The starting design is a 121-residue nanobody set against a type VII secretion-associated protein from Corynebacterium bovis, or possibly one domain of it. All structures here are models, and every effect on binding is a computed estimate that no experiment has tested.

The target sequence: MTVPGWRLTDVAGRRETWVSDDPGMRVIIAATNVPVRSQDALDTAVLDALAAASDLTVTGTGPVRYEERFPGSLTAWTVRFIDGAQVSVGCQYREATEERRRACEAVTWTVVKR

The starting nanobody: QVQLVESGGGSVQAGGSLRLSCAASGVLSLIIFMGWFRQAPGKQREFVAAITGKDGITYYADSVKGRFTITRDNAKNTMYLQMDSLKPEDTAVYYCNAEPLFRPPDYDDYWGQGTQVTVSS

Here is the predicted structure of the unmutated complex.
């Protein structure tokens, strides 16, 4: 993946970790090819999986968004369909400030599949 | 921790049928797709079929559409691939796959060991 304005710091399997100058957040991107052909079809499959989860909070659809909370952090996920792939963008925050959420949104919609 | 075990492979003449099974164990919540891939010798692994968890929506590669049927038995945590009208081109090792929702620490999918399908002309 390419994340303009951010620096790649780790790759492990299908996961990439990207950072900026803000030490209180990082962006995790995980991508895989999927058998669906649209964002709507991907949303349906992801929501089906999320229906069994009690520890995740759905925060949006079209694309599906969900959050996972831990002591001292929050990861906000957006599940995009890009060129035949699921591209999940996870913004992990120490504190989910408005500024950090705006930075996450900017990354989420500017990420490019190589 | 999800473990996938395939069974039901074997040899059959062209035009015949086989049914593959994939038994799943471990924590199965948050799986987006379960499905089948295949790999013939010297070729890249290719998608065959997938099914979503609860709603059971199915997807097929064009090369198998109308001949293969994927189903799931949620009570047994078992997925099936019914393969009809088999062709020599279907000869491959077939792998069961489960694609989870991404969450720490699990960012990789799960694979079975594979089961051989051989179709003779």
């Amino acid at each position: 993946m390419t994340v303009p304005g951010w620096r790649l710091t780790d790759v492990a399997g299908r996961r990439e970790t990207w950072v900026s100058d803000d030490p209180g957040m990082r962006v995790i991107i995980a991508a895989t090819n999927v058998p669906v052909r649209s964002q709507d079809a991907l949303d349906t499959a992801v929501l089906d999986a999320l229906a069994a989860a009690s520890d995740l909070t759905v925060t949006g659809t079209g694309p599906v968004r969900y959050e996972e909370r831990f002591p001292g952090s929050l990861t906000a996920w957006t599940v995009r369909f890009i060129d035949g792939a699921q591209v999940s963008v996870g913004c992990q925050y120490r504190e989910a400030t408005e500024e950090r959420r705006r930075a996450c949104e900017a990354v989420t919609w500017t990420v490019v599949k190589r | 921790q999800v473990q996938l075990v395939e069974s039901g492979g074997g040899s059959v003449q062209a035009g015949g049928s086989l049914r593959l099974s994939c038994a799943a164990s471990g924590v199965l919540s948050l799986i987006i797709f379960m499905g089948w891939f295949r790999q013939a010798p010297g070729k890249q692994r290719e998608f065959v079929a997938a099914i979503t968890g609860k709603d059971g929506i199915t997807y097929y590669a064009d090369s198998v559409k109308g001949r293969f049927t994927i189903t799931r038995d949620n009570a047994k945590n078992t997925m099936y691939l019914q393969m009809d009208s088999l062709k020599p081109e279907d000869t491959a090792v077939y792998y069961c796959n489960a694609e989870p929702l991404f969450r720490p620490p699990d960012y990789d999918d799960y694979w079975g060991q594979g089961t051989q399908v051989t179709v003779s002309s």

Numbering runs sequentially along each chain and follows no antibody scheme. Substitutions always refer to the nanobody, and target residues are identified as such.

CDR1 and CDR2 lie along a target helix and the loop before it. The nanobody's I32 and F33 meet the helix around target A45, while its F33, F47, A50 and Y59 gather around target P35. The backbone of nanobody residues 53 to 55 hydrogen-bonds to target D48. CDR3 reaches across the target's strands, where F102 lies against target A30, A31, T32 and S88. The nanobody's E99 and D109 form salt bridges with target R14, and its R103 does so with target D55 and E68. This design is the current lead until a mutant beats it.

The first mutant, I31F with I32F, is predicted to be strongly unfavorable for binding. Both positions are in CDR1, where I31 only grazes target A49 and I32 rests on target A45 and V46. The mutant has no reliable placement on the target. Aromatic rings may be too bulky so close to the helix, though either one could be responsible.

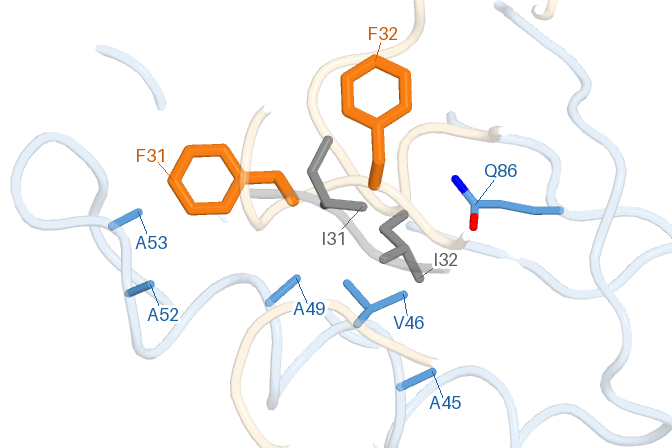
I31F and I32F near target A45, V46 and A49, with old side chains in gray, new ones in orange and target residues in blue. Dashes in these pictures mark polar contacts in a single prediction; a bond that most other predictions lack is treated as absent in the text.

In the presence of I32A and E99Q, modeled binding appears greatly diminished. Alanine only skims the helix that isoleucine sat firmly against. In CDR3, glutamine gives up the salt bridge to target R14 and hydrogen-bonds to the backbone of target N33 instead. The nanobody's D108 picks up a salt bridge to that arginine, but this apparently cannot offset the lost packing and charge.

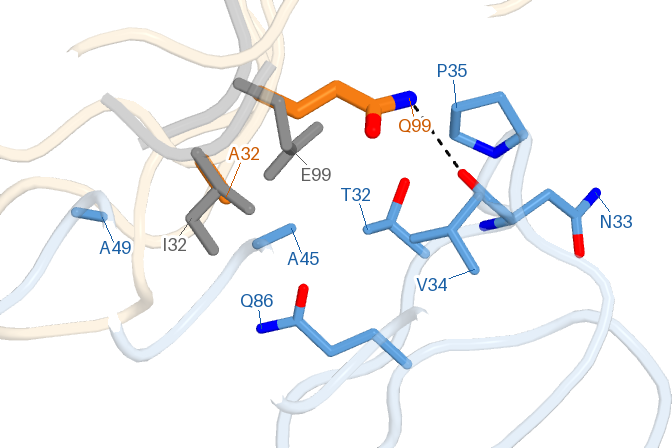
I32A and E99Q with target T32, N33, A45, A49 and Q86.

If we introduce R103N and Y107H in CDR3, we can expect much looser binding. Asparagine lacks the charge that pairs R103 with target D55 and E68. Histidine is smaller and more polar than the tyrosine lying against target R15, I28 and W77. The model cannot settle on a complex, so neither loss can be singled out.

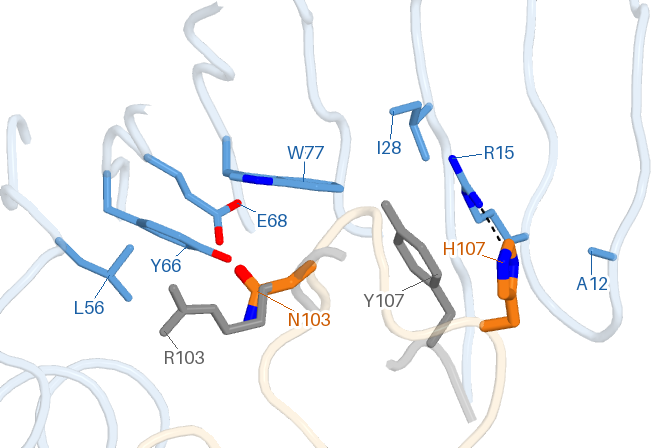
R103N and Y107H with target R15, I28, E68 and W77.

G53H with L101A earns a forecast of severe impairment. G53 in CDR2 hydrogen-bonds through its backbone to target D48, and L101 in CDR3 fills a hydrophobic spot by target L50 and Y66. No dependable binding arrangement emerges. Histidine could crowd the CDR2 turn, and alanine is probably too short to replace the leucine.

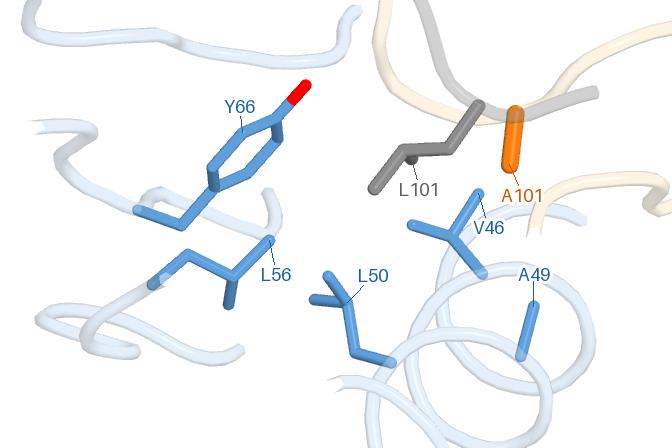
L101A with target V46, A49, L50 and Y66.

What T52S and P100A produce in the model is far weaker binding. T52 in CDR2 touches target A45, and serine lacks its methyl group. P100 only brushes target R14, yet the mutant's position becomes uncertain. The contacts hardly explain so large an effect, although the proline may help hold CDR3 in shape.

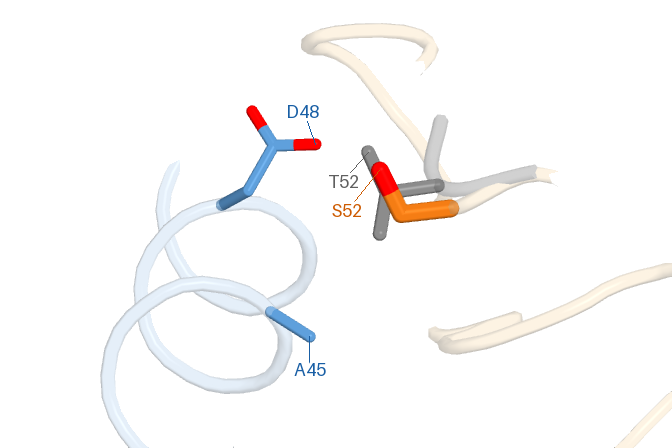
T52S beside target A45 and D48.

The mutant carrying F33L and D108Q is predicted to be sharply affinity-lowering. The ring of F33 spans target V34, P35, V36 and A45, whereas D108 in CDR3 makes only glancing contact with target R14. There is no trustworthy structure of the new complex. Losing a flat aromatic face against the target's proline is a plausible cause, but D108Q may contribute.

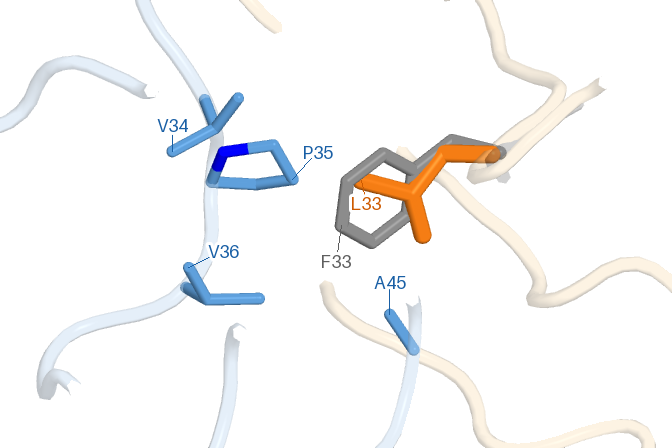
F33L with target V34, P35, V36 and A45.

L101W with D108Y is computed to be highly unfavorable for binding. Tryptophan brings a large, rigid ring system to the site by target L50 and Y66, and tyrosine replaces a negative charge near target R14. The mutant fails to dock convincingly. Together with the L101A mutant, this hints at a size preference at position 101, though each came with another substitution.

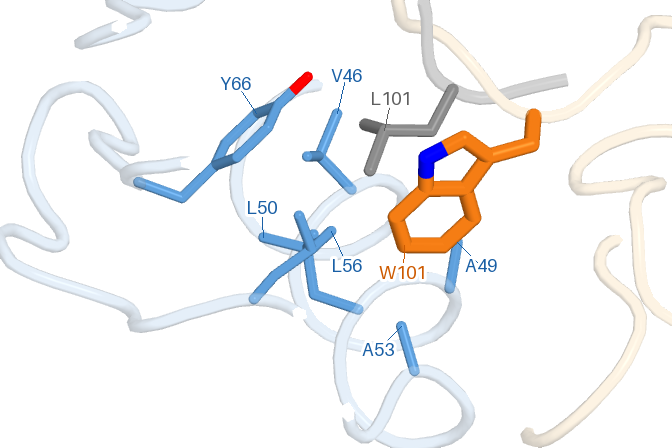
L101W with target V46, A49, L50, A53 and Y66.

With P100W and R103W present, predicted binding appears much diminished. A proline that scarcely reaches target R14 becomes the largest residue available, and the arginine paired with target D55 and E68 loses its charge. The resulting placement is too doubtful to read contacts from. Tryptophan seems a poor partner for an acidic patch, and the loop may also change shape.

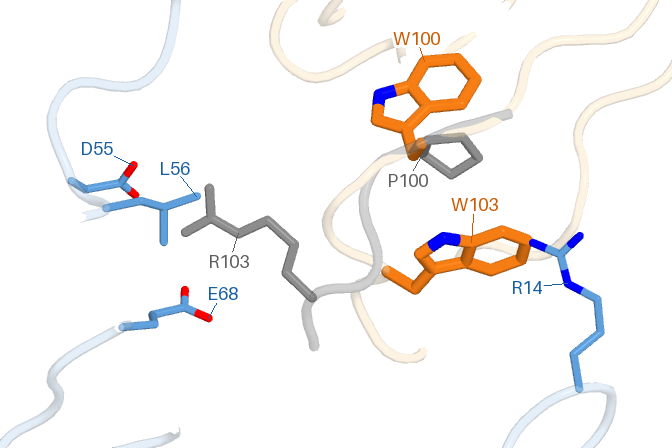
P100W and R103W, laid onto the earlier design's pose, with target R14, D55, L56 and E68.

Introduce I32M and K54W, and the expected result is far looser binding. Methionine swaps a compact, branched side chain for a long, flexible one at target A45 and V46. Tryptophan replaces the CDR2 lysine that lies against target D48 and hydrogen-bonds to it through the backbone. Either could disturb the fit along the helix, and no credible complex is available to tell which.

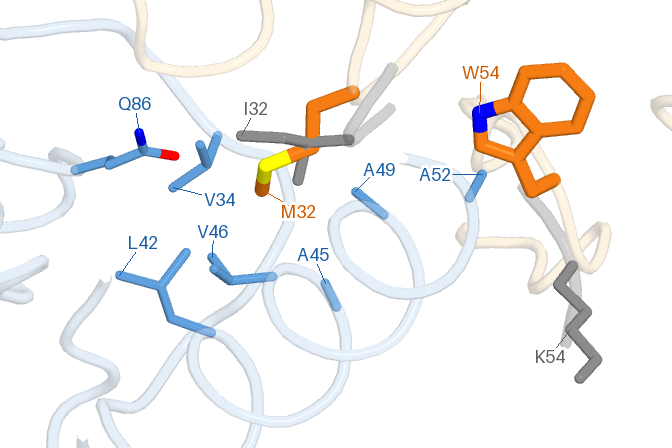
I32M and K54W with target L42, A45, V46, A49 and A52.

For F33L with R103L, the prediction is a major impairment. This mutant removes both the ring over target P35 and the positive charge beside target D55 and E68, and the model finds no firm way to seat it. Leucine is hydrophobic, but it offers neither a flat face nor a salt bridge. Both positions look sensitive, although neither has been changed alone.

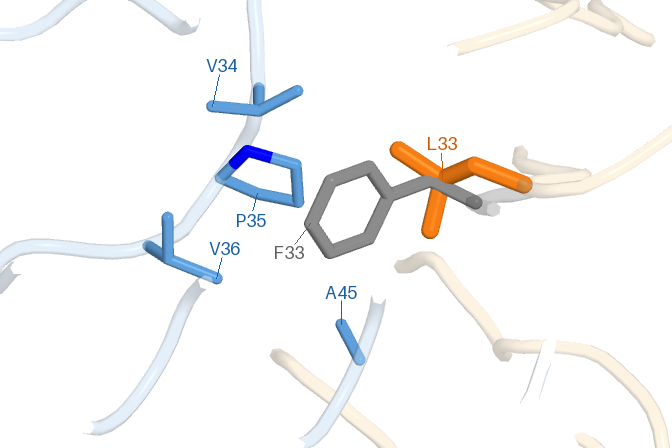
F33L against target V34, P35, V36 and A45.

P104L and Y107V together produce much tighter predicted binding. Where P104 merely grazed target E68, leucine reaches target I28, T75 and W77, and its backbone hydrogen-bonds to that glutamate. Unlike proline, leucine has a backbone NH to donate. V107 keeps the backbone hydrogen bond to target R14 and nestles against target R14, R15 and A30.

The pair seems to redistribute the work, with position 104 taking over the hydrophobic surface that the tyrosine covered. The nanobody's E99 also gains a hydrogen bond to target T32, and its P105 a backbone hydrogen bond to target R15. Credit belongs to the substitutions jointly, and both carry forward in the current lead.

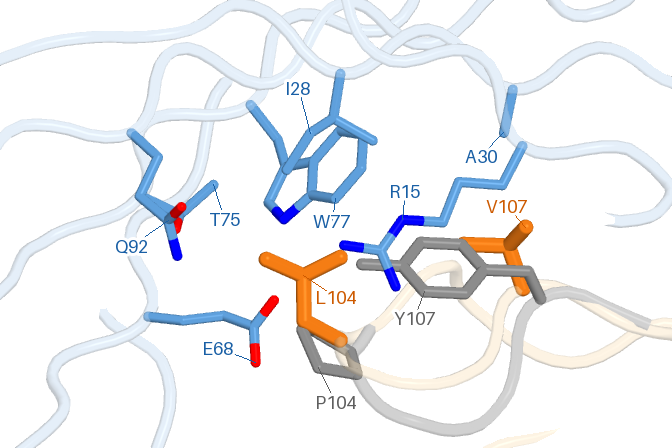
P104L and Y107V with target R15, I28, A30, E68, T75 and W77.

The mutant with R103S and P105R is classed as affinity-lowering in the model. Serine loses the salt bridge to target D55 and makes only faint contacts. The new arginine at 105 leans on target F70 without replacing that charge pair, and the nanobody's L104 slips off target I28 and W77. The missing salt bridge is a reasonable suspect, since every mutant lacking R103 has fared worse.

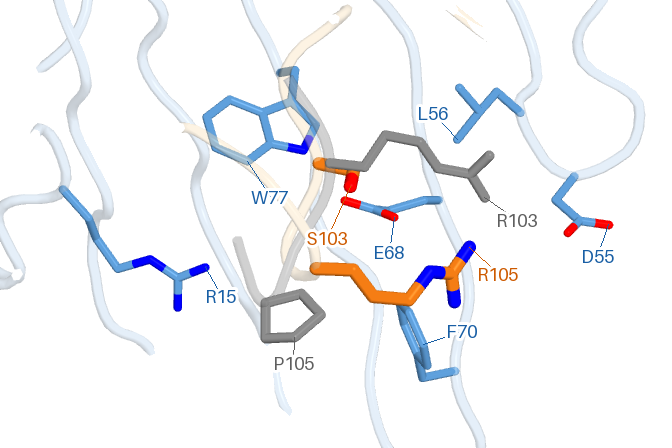
R103S and P105R with target R15, D55, E68, F70 and W77.

F102L with D109W is expected to be very unfavorable for binding. F102 sits in the middle of the CDR3 interface, against target R14, A30, A31, T32 and S88, and D109 forms a salt bridge with that same arginine. Leucine would cover less of this surface, and tryptophan cannot pair with the charge. With both changed, the binding mode is unresolved.

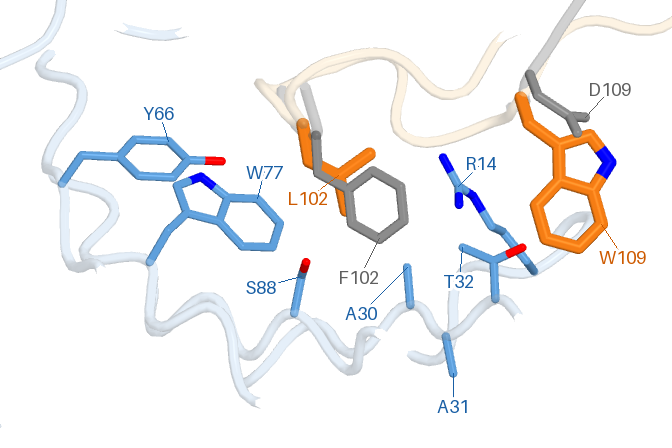
F102L and D109W with target R14, A30, A31, T32 and S88.

In the presence of I31V and E99A, computed binding appears greatly diminished. Valine keeps the same light touch on target A49 that isoleucine had. Alanine, however, loses the salt bridge to target R14 along with the hydrogen bond and packing at target T32, and the nanobody's V107 also lets go of its packing against the arginine. The contacts point toward E99A as the likelier cause.

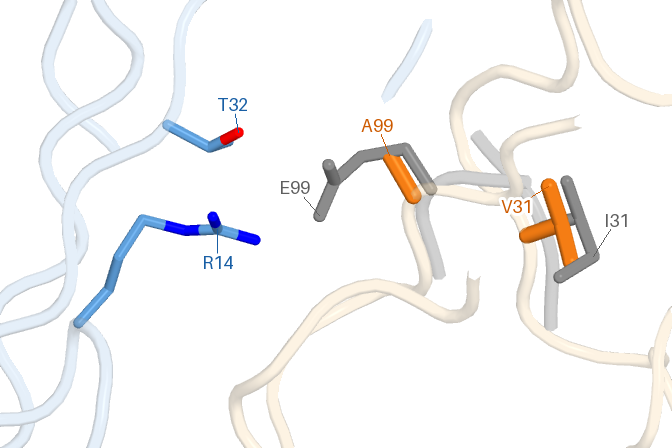
I31V and E99A with target R14 and T32.

If we introduce G53A and D108N, the model shows looser binding. In the current lead, position 53 only brushes target D48 and position 108 only brushes target R14, and both still do afterward. The contacts therefore leave the drop unexplained. Glycine's backbone freedom or aspartate's longer-range attraction to the arginine might matter.

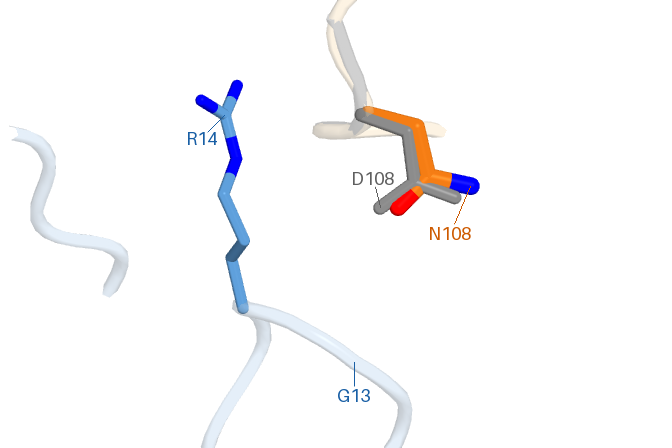
D108N near target G13 and R14.

L101V with P105R comes out as a predicted improvement. Valine keeps the contacts with target L50 and Y66, so a slightly smaller aliphatic side chain appears to fit. R105 has no lasting contact with the target, and the backbone hydrogen bond to target R15 now comes from the nanobody's L104. That leucine leaves target T75 and W77 and gains target Q92, while the nanobody's R103 settles against target E68.

The benefit may come from a repositioned loop. P105R also appeared in a losing mutant, alongside R103S, so it cannot be called helpful on its own. Both L101V and P105R join the current lead.

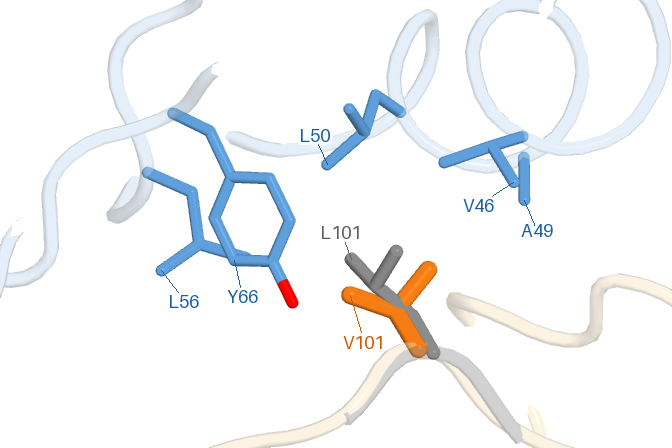
L101V with target V46, A49, L50, L56 and Y66.

What G56K and D106S produce is essentially unaltered predicted binding. Neither G56 in CDR2 nor D106 in CDR3 has a persistent target contact. Afterward the lysine still has none, the serine just brushes target R15, and the nanobody's G53 regains its backbone hydrogen bond to target D48. These peripheral positions seem tolerant, but the current lead stays unchanged.

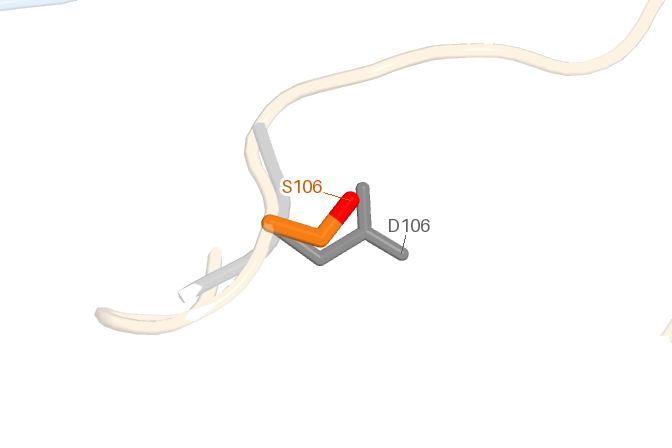
D106S, with no target residue close enough to be drawn.

The mutant combining F33Y and E99Q is predicted to be affinity-lowering. Tyrosine stays on target V34 and P35 and adds a hydrogen bond to the backbone of target N33, but it loses target V36 and A45. Glutamine reduces the salt bridge with target R14 to a hydrogen bond and gives up target T32. The new polar contacts apparently do not repay the lost packing and charge, consistent with the other mutants that replace E99.

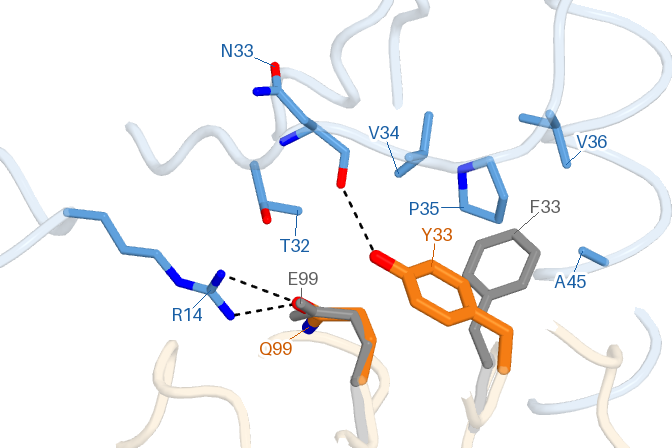
F33Y and E99Q with target R14, T32, N33, V34, P35, V36 and A45.

L30G with L104P is strongly unfavorable for binding in the model. In CDR1, glycine leaves only a trace of leucine's contact with target A52 and A53. Restoring proline at 104 shifts that residue from target I28, F70 and Q92 to target T75 and W77, and removes its backbone hydrogen bond to target E68. The nanobody's V107 and E99 lose their hydrogen bonds to target R14 and T32 as well. This supports a role for L104, although L30G may share the blame.

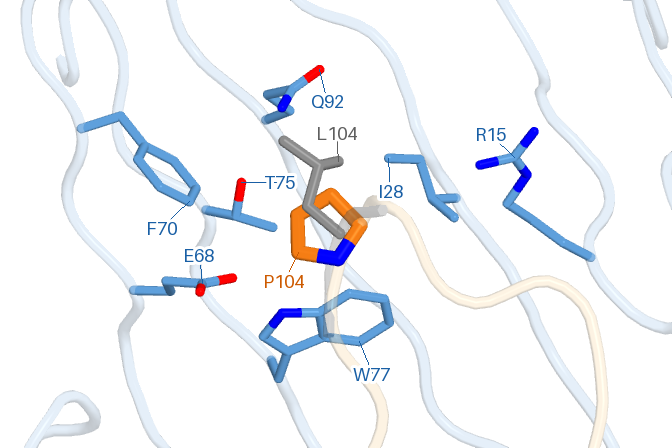
L104P with target R15, I28, E68, F70, T75, W77 and Q92.

The best design overall carries L101V, P104L, P105R and Y107V, all in CDR3. Its interface is modeled with confidence, and its predicted binding is far better than that of the starting design.

The final nanobody: QVQLVESGGGSVQAGGSLRLSCAASGVLSLIIFMGWFRQAPGKQREFVAAITGKDGITYYADSVKGRFTITRDNAKNTMYLQMDSLKPEDTAVYYCNAEPVFRLRDVDDYWGQGTQVTVSS

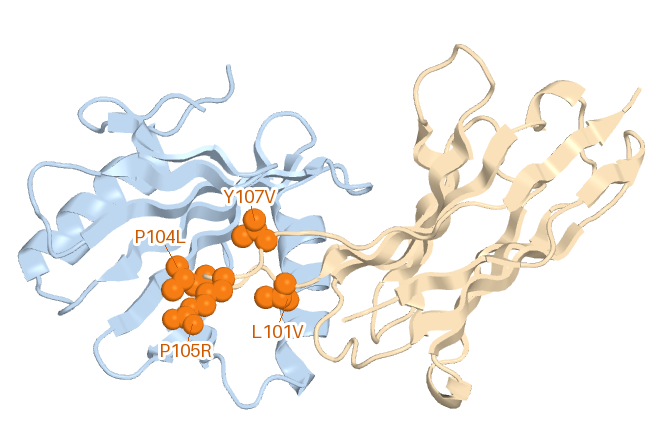
The whole final complex, with the target in pale blue, the nanobody in pale orange and the side chains that differ from the start as orange spheres.

Since substitutions came in pairs, any preference at a single position is an inference. Along the target's helix and neighboring loops, the predictions favor a close hydrophobic fit: leucine at nanobody position 30, isoleucine at 32, and phenylalanine at 33 over target P35, supported by the nanobody's F47, A50 and Y59. They also favor leaving the CDR2 turn intact, with its backbone hydrogen-bonded to target D48.

Across the target's strands, they favor a medium-sized aliphatic residue at nanobody position 101, phenylalanine at 102, and leucine at 104 paired with valine at 107. Charges should complement the target, with the nanobody's E99 and D109 facing target R14 and its R103 facing target D55. Nanobody positions 56 and 106 appear to have room for variation. The predictions argue against neutralizing those salt bridges, cutting hydrophobic contacts down to alanine or glycine, returning proline to position 104, and forcing large aromatic rings into sites that smaller side chains already fit.